# Design review: a minibinder against a Bacteroidota plasmid stabilization protein

Target, a plasmid stabilization protein from Bacteroidota: MALEIVWTKRAIAGFDNTIKYLEKNFTDKEVKRFVKQSTEFFELLKLYPEMLEKTEKQENVYRGPINKYTILTYRLVKKTNQIQLINIRSARRKPLKG

Starting design, a 94-residue minibinder: SKKKKKAKKLVKKAIKVIKKVGDKEAERILRKVASKFDDDDDDDDDDDDDDDEDDELIKEAALNIQKVAAAVGSEKAAKALLKIALALLRLLIQ

The two are predicted to dock like this:
Amino acid sequence: MALEIVWTKRAIAGFDNTIKYLEKNFTDKEVKRFVKQSTEFFELLKLYPEMLEKTEKQENVYRGPINKYTILTYRLVKKTNQIQLINIRSARRKPLKG
Amino acid sequence: SKKKKKAKKLVKKAIKVIKKVGDKEAERILRKVASKFDDDDDDDDDDDDDDDEDDELIKEAALNIQKVAAAVGSEKAAKALLKIALALLRLLIQ
């Protein structure tokens, strides 16, 4: 049975914030790369829904990198065949220098 | 519904973006998605269809636009298409 990606409000906001960050600090090339990486990752997740590490705090909640700079948190709900995207955020956003 | 009308406009906007790119495969995909929104905005007298049918159309549109955005060669188009997909997703959670 095919798994379906379900977006929460928090995940949409996090994804949008990541795009805005890339637009502000990088180029359209990097934005396009992120679009491709994230879309391909979500498709891969449907095939291997347990590929990231489980969190210890909640059952069936997983967290890990989409890429070097972006962390995804999601819940796998087998009853409804859903991958619920909970949060998308930067792994490291510290400005290391001026 | 208002949600369905807004979604139809967003899909048409995505088609305009992809027409400028010239990717005929992507255009065909998005036009197929758009056709599912046609002619359905007369108020429905006893149409009790659930919000789920509109939501499924919107989910499908957002997914297809995301996939097209991932595949296009144009950096500006990929960004524009992704922003349209995000707008569709926001309709689902209003």
């Amino acid at each position: 049975m095919a798994l379906e990606i379900v977006w929460t409000k928090r995940a949409i906001a996090g994804f949008d914030n990541t795009i805005k960050y890339l637009e502000k600090n990088f180029t359209d090339k990097e934005v396009k790369r992120f679009v491709k990486q994230s879309t391909e990752f979500f498709e891969l997740l449907k095939l291997y829904p347990e590929m990231l590490e489980k969190t210890e705090k909640q059952e069936n909640v997983y967290r890990g990198p989409i890429n070097k700079y972006t962390i995804l948190t999601y819940r796998l709900v087998k009853k409804t065949n859903q991958i619920q995207l909970i949060n998308i955020r930067s792994a490291r956003r510290k400005p290391l220098k001026g | 519904s208002k949600k369905k009308k807004k979604a139809k406009k967003l899909v048409k906007k995505a088609i305009k973006v992809i027409k400028k790119v010239g990717d005929k495969e992507a255009e065909r995909i998005l036009r197929k998605v758009a056709s599912k929104f046609d002619d359905d905005d007369d108020d429905d007298d006893d149409d009790d269809d659930d919000d789920d049918e509109d939501d499924e159309l919107i989910k499908e549109a957002a997914l297809n636009i995301q996939k097209v955005a991932a595949a296009v060669g144009s950096e500006k188009a990929a960004k524009a298409l992704l922003k349209i997909a995000l707008a569709l997703l926001r309709l689902l959670i209003q």

The site combines a target strand, Glu4 to Trp7, with a helical surface from Lys9 to Lys46. All residues numbered 56 or higher below are the binder's. The binder's helix 4 lays Leu82, Leu86 and Leu89 along a hydrophobic patch formed by the target's Trp7, Ile12, Phe15, Ile19 and Val35, while its basic side chains pair with Asp16, Glu23 and Asp28. Helix 3 reaches the target's Glu4, Thr39 and Glu43.

All structures and binding effects here are computed rather than measured, and may be mistaken.

## 1. Leu89Trp

By the model's reckoning, the Leu89Trp mutant is a far weaker binder than the starting design. Leu89 rests against the target's Trp7 and Ile12, and with tryptophan there the binder cannot be placed reliably. Both side chains are hydrophobic, so the likely problem is fitting a broad, rigid ring into space that suits leucine.

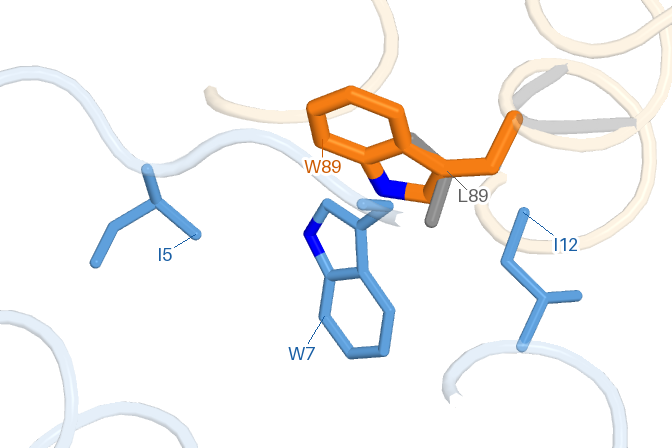
Leu89Trp overlaid on the earlier pose, with the old side chain gray, the new one orange, and target residues Ile5, Trp7 and Ile12 blue. Only one of the repeated predictions is pictured each time, with dashes for its possible hydrogen bonds; the description keeps to bonds found in a majority of the models.

## 2. Leu63Ala, Lys83Arg and Leu86Pro

For Leu63Ala, Lys83Arg and Leu86Pro together, the predicted outcome is a large loss of affinity. Leu63 only grazes the target's Glu43 and Lys46, Lys83 pairs with Glu23, and Leu86 lies against Phe15 and Asp16. No dependable complex emerges. Proline is the main suspect because it lacks the backbone amide hydrogen that a helix relies on, though its effect is not isolated.

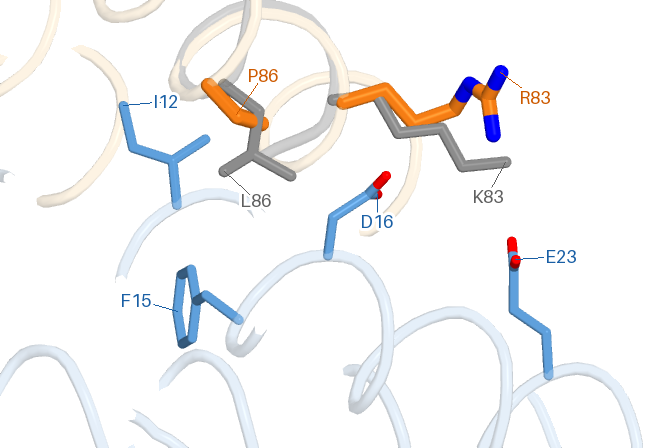
Leu86Pro and Lys83Arg overlaid on the earlier pose, beside the target's Ile12, Phe15, Asp16 and Glu23.

## 3. Val72Lys, Leu89Val and Arg90Glu

With Val72Lys, Leu89Val and Arg90Glu, binding is expected to be much looser than in the best design so far, still the starting one. Val72 sits in a loop, just brushing the target's Lys32, while Arg90 leans on Ile12 and forms a salt bridge with Asp16. The mutant's placement is uncertain. Glu90 could repel Asp16, and the shorter Val89 may fall short of Trp7 and Ile12.

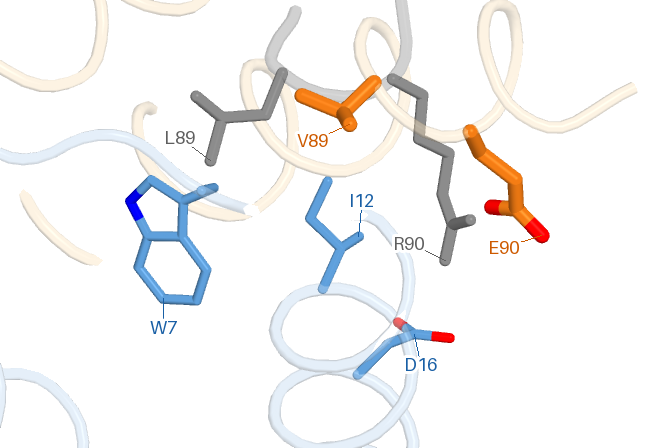
Leu89Val and Arg90Glu with the target's Trp7, Ile12 and Asp16.

## 4. Glu75Tyr, Lys83Asn and Leu89Ser

The model rates the mutant carrying Glu75Tyr, Lys83Asn and Leu89Ser far weaker than the starting design. Glu75, on helix 4, lies against the target's Asp28, Lys29 and Lys32, and where tyrosine would settle is unresolved. Asn83 gives up the charge facing Glu23, and Ser89 puts a small polar group by the hydrophobic patch. Any of these could contribute.

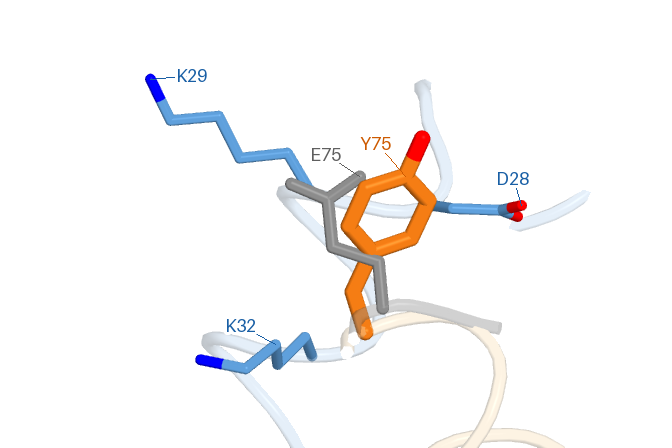
Glu75Tyr overlaid on the earlier pose, beside the target's Asp28, Lys29 and Lys32.

## 5. Leu63Met, Leu89Val and Ile93Met

Combining Leu63Met, Leu89Val and Ile93Met brings a steep predicted drop in affinity. In the starting design, Leu89 and Ile93 share the target's Ile12, with Ile93 also meeting Lys9. All the replacements stay nonpolar, yet no convincing bound arrangement remains, which suggests that shape matters as well as hydrophobicity. Val89 recurs here, but again alongside other changes.

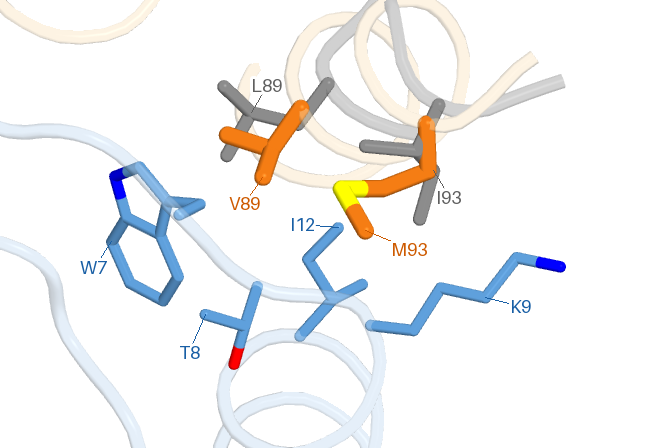
Ile93Met and Leu89Val with the target's Trp7, Thr8, Lys9 and Ile12.

## 6. Glu75Ser, Lys83Glu and Leu89Phe

The Glu75Ser, Lys83Glu and Leu89Phe mutant is expected to bind far more loosely than the starting design. Its contacts cannot be read with confidence, but the old ones suggest causes. Glu83 would face the target's like-charged Glu23, Ser75 offers less surface to Asp28, Lys29 and Lys32, and Phe89 may crowd Trp7 and Ile12.

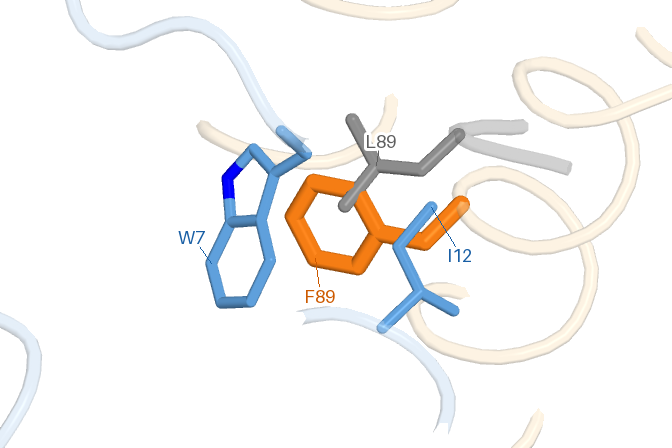
Leu89Phe with the target's Trp7 and Ile12.

## 7. Lys79Arg

Lys79Arg alone makes a much weaker binder, as the model judges it. Lys79, on helix 4, lies against the target's Glu23 and Val31 and forms salt bridges with Glu23 and Asp28. Arginine keeps the charge, yet the complex is no longer well defined. Perhaps its wide, flat guanidinium group fits poorly where lysine's compact amine sits between the acids.

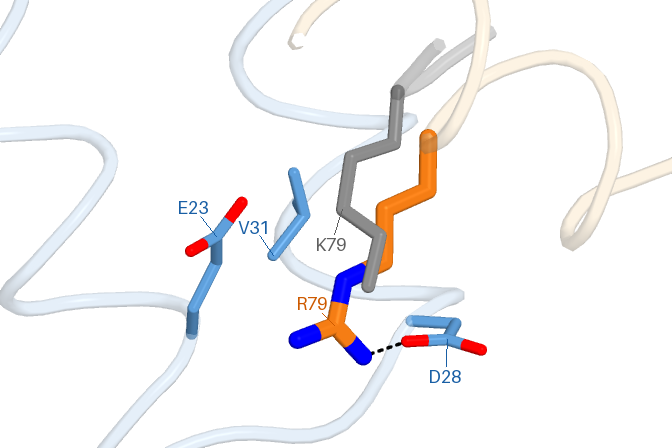
Lys79Arg with the target's Glu23, Asp28 and Val31.

## 8. Lys59Leu, Ala70Lys and Ile93Leu

The prediction for Lys59Leu, Ala70Lys and Ile93Leu is a large loss of affinity. On helix 3, Lys59 pairs with the target's Glu4 and Ala70 sits against Thr39. Leucine cannot keep that salt bridge, lysine may be too long for alanine's space, and Leu93 shifts the branching beside Lys9 and Ile12. With no trustworthy structure, the blame cannot be apportioned.

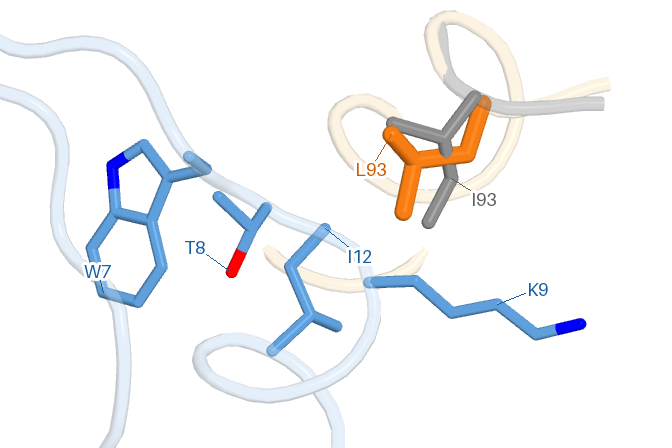
Ile93Leu overlaid on the earlier pose, beside the target's Trp7, Thr8, Lys9 and Ile12.

## 9. Ala70Val

Ala70Val is modelled as binding much more loosely than the starting design. Alanine's methyl group meets the target's Thr39, and the valine mutant finds no clear seat on the target. The surfaces probably approach too closely here for a branched side chain. Valine's lower preference for helices may add to the cost.

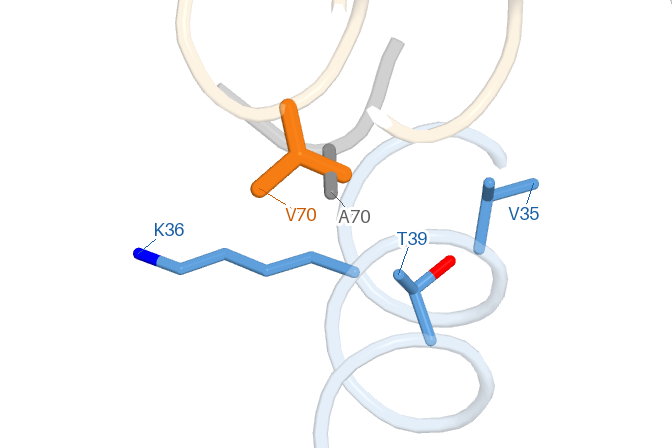
Ala70Val with the target's Val35, Lys36 and Thr39.

## 10. Glu56Asp, Ala78Thr and Ile93Lys

By the model's estimate, Glu56Asp, Ala78Thr and Ile93Lys give a far weaker binder. Glu56 lies near the target's like-charged Glu4, and aspartate keeps that charge. Thr78 adds a branch where alanine rests on Lys32, and Lys93 brings a positive charge toward Lys9. Crowding and repulsion are both plausible, though the mutant's position is too uncertain to confirm either.

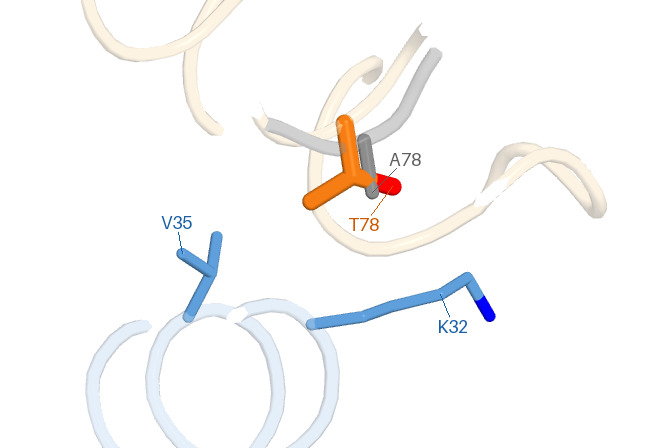
Ala78Thr with the target's Lys32 and Val35.

## 11. Gln66Met, Lys67Arg and Ile93Ala

For Gln66Met, Lys67Arg and Ile93Ala, predicted affinity falls far below that of the starting design. On helix 3, Gln66 skims the target's Trp7, Phe15 and Thr39, while Lys67 lies against Glu43 in a salt bridge. Ala93 would offer less to Lys9 and Ile12 than isoleucine does. The mutant has no reliable bound structure, and the old contacts do not single out a cause.

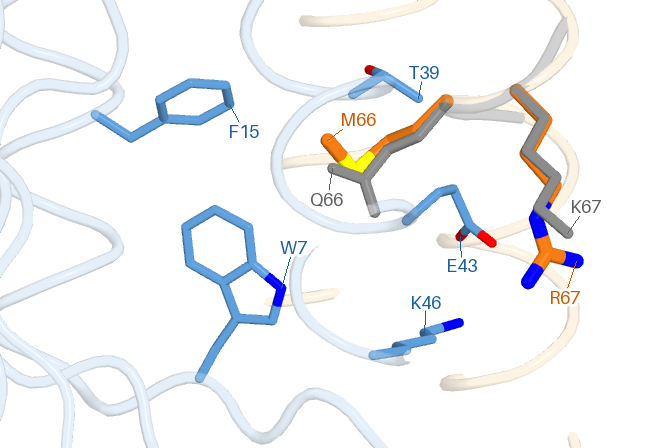
Gln66Met and Lys67Arg overlaid on the earlier pose, beside the target's Trp7, Phe15, Thr39, Glu43 and Lys46.

## 12. Leu63Glu

Leu63Glu is expected to bind more tightly than the starting design. Leucine at this helix 3 position makes only glancing contact with the target's Glu43 and Lys46, whereas glutamate forms a salt bridge with Lys46. The gain probably comes from giving a charged part of the target a complementary partner in place of an underused hydrophobic group. The replacement is carried forward, and this mutant becomes the best design so far.

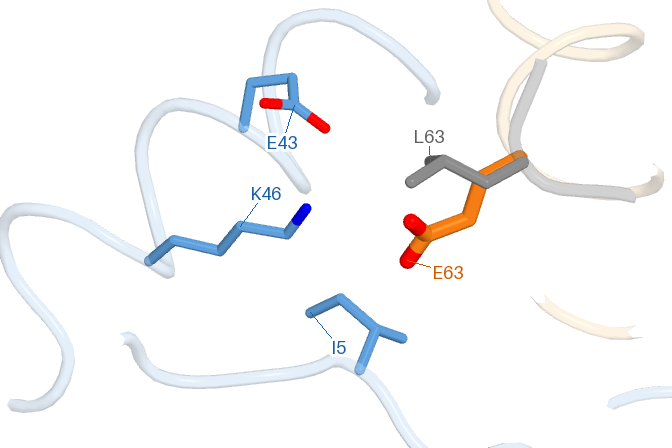
Leu63Glu with the target's Ile5, Glu43 and Lys46.

## 13. Lys67Arg, Lys79Phe and Leu86Gln

Adding Lys67Arg, Lys79Phe and Leu86Gln gives, in the model, a far weaker binder than the Leu63Glu design. Arg67 retains the charge facing the target's Glu43, but Phe79 cannot form lysine's salt bridges with Glu23 and Asp28, and Gln86 puts a polar amide where leucine covers Phe15. Those changes in chemistry are plausible causes, although no settled complex shows which matters.

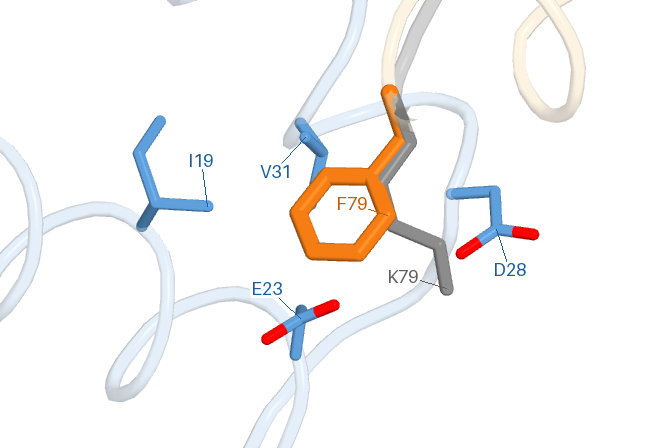
Lys79Phe overlaid on the earlier pose, beside the target's Ile19, Glu23, Asp28 and Val31.

## 14. Lys83Asn

The predicted result of Lys83Asn is a large loss of affinity relative to the best design so far. Lys83 forms a salt bridge with the target's Glu23, and with the shorter, neutral asparagine the binder no longer docks convincingly. This suggests that the charge pair matters, though asparagine is also a poorer helix former.

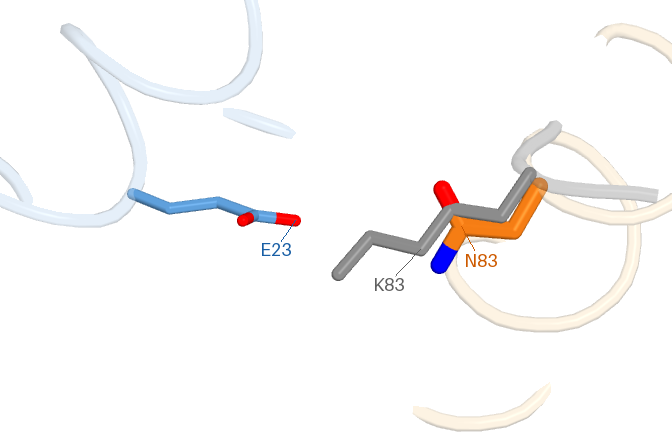
Lys83Asn with the target's Glu23.

## 15. Lys83Arg

Lys83Arg is expected to bind about on par with the best design so far. Arginine keeps the salt bridge to the target's Glu23. Set beside the asparagine result, this suggests that position 83 needs a long, positive side chain and is less particular about its shape than position 79. The replacement is not carried forward.

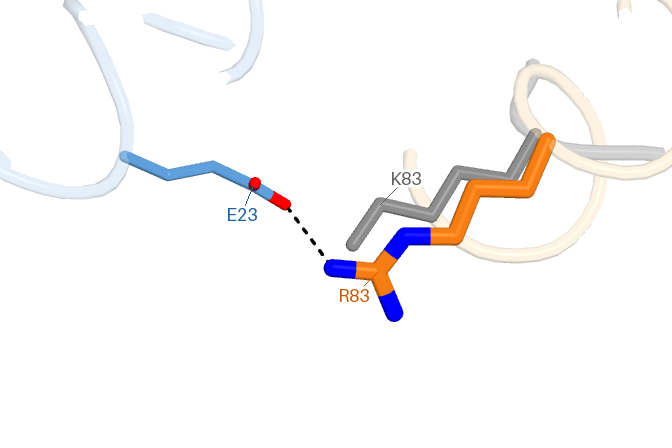
Lys83Arg with the target's Glu23.

## 16. Lys59Tyr

The model makes Lys59Tyr a much weaker binder than the best design so far. Lys59 lies along the target's Glu4 and pairs with its charge, while the tyrosine mutant has no well-defined placement. A neutral aromatic ring probably cannot substitute for that salt bridge to the strand.

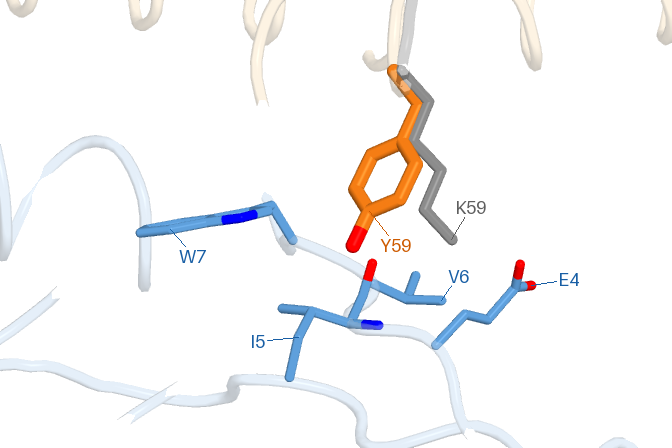
Lys59Tyr overlaid on the earlier pose, beside the target's Glu4, Ile5, Val6 and Trp7.

## 17. Lys59Arg, Leu92Ala and Ile93Ala

For Lys59Arg, Leu92Ala and Ile93Ala, the predicted outcome is a gain of affinity over the best design so far. Arg59 keeps lysine's packing and salt bridge with the target's Glu4 and also reaches Val6. Position 92 has no consistent target contact before or after, and Ala93 only brushes Trp7, Lys9 and Ile12, giving up isoleucine's closer packing. Elsewhere, the binder's Glu63 now lies near the like-charged Glu43.

The broader contact with the strand may outweigh these costs, but no mutant isolates Arg59. All three replacements are kept.

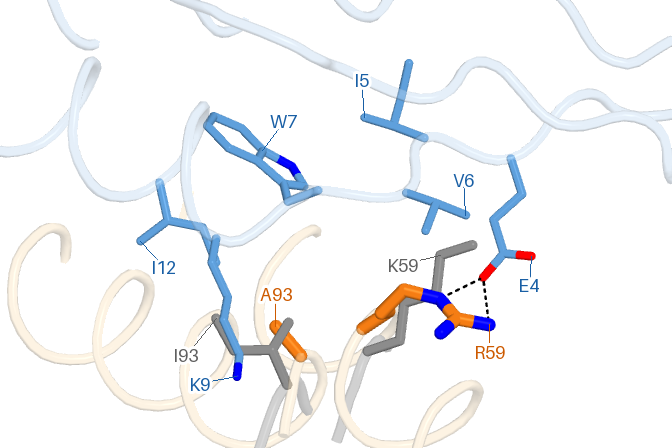
Lys59Arg and Ile93Ala with the target's Glu4, Ile5, Val6, Trp7, Lys9 and Ile12.

## The resulting design

The best design overall carries Lys59Arg, Leu63Glu, Leu92Ala and Ile93Ala. It is predicted to bind far better than the starting design, and its interface is modelled with confidence.

Final sequence: SKKKKKAKKLVKKAIKVIKKVGDKEAERILRKVASKFDDDDDDDDDDDDDDDEDDELIREAAENIQKVAAAVGSEKAAKALLKIALALLRLAAQ

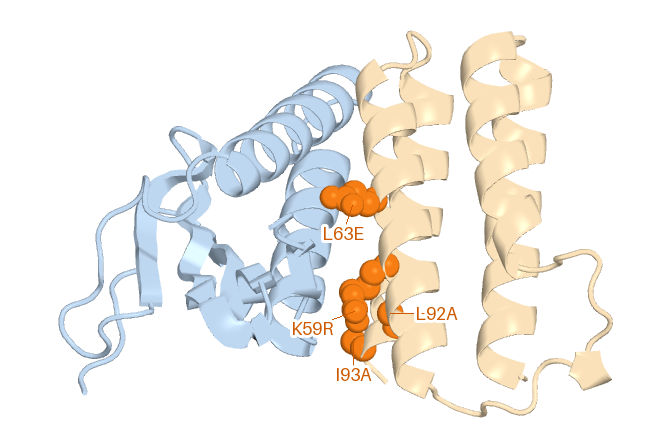
The whole final complex, with the target pale blue, the binder pale orange, and side chains that differ from the start as orange spheres.

## What this target wants from a binder

The predictions favor leucines at binder positions 82, 86 and 89, covering the target's Trp7, Ile12, Phe15, Ile19 and Val35. Every mutant that changes Leu89 fares much worse, although only tryptophan is tried alone. Leu86 is changed only in combination, and the case for Leu82 rests on its contacts. Position 93 can be alanine, at least alongside Arg59 and Ala92.

Around that patch, the predictions favor complementary charges: arginine or lysine at 59 for the target's Glu4, glutamate at 63 for Lys46, lysine at 79 for Glu23 and Asp28, and lysine or arginine at 83 for Glu23. Glu63 is the only gain traced to a single replacement. The binder's Lys67 and Arg90 pair with Glu43 and Asp16, though neither is varied alone. Alanine appears to suit the close approach at 70 and, less certainly, at 78.

The changes the predictions most clearly discourage are a bulky ring at 89, a branched side chain at 70, neutral residues at 59 or 83, and arginine at 79. On the weaker evidence of combined replacements, they also argue against proline in helix 4, polar residues on the hydrophobic patch, and acids at 83 or 90.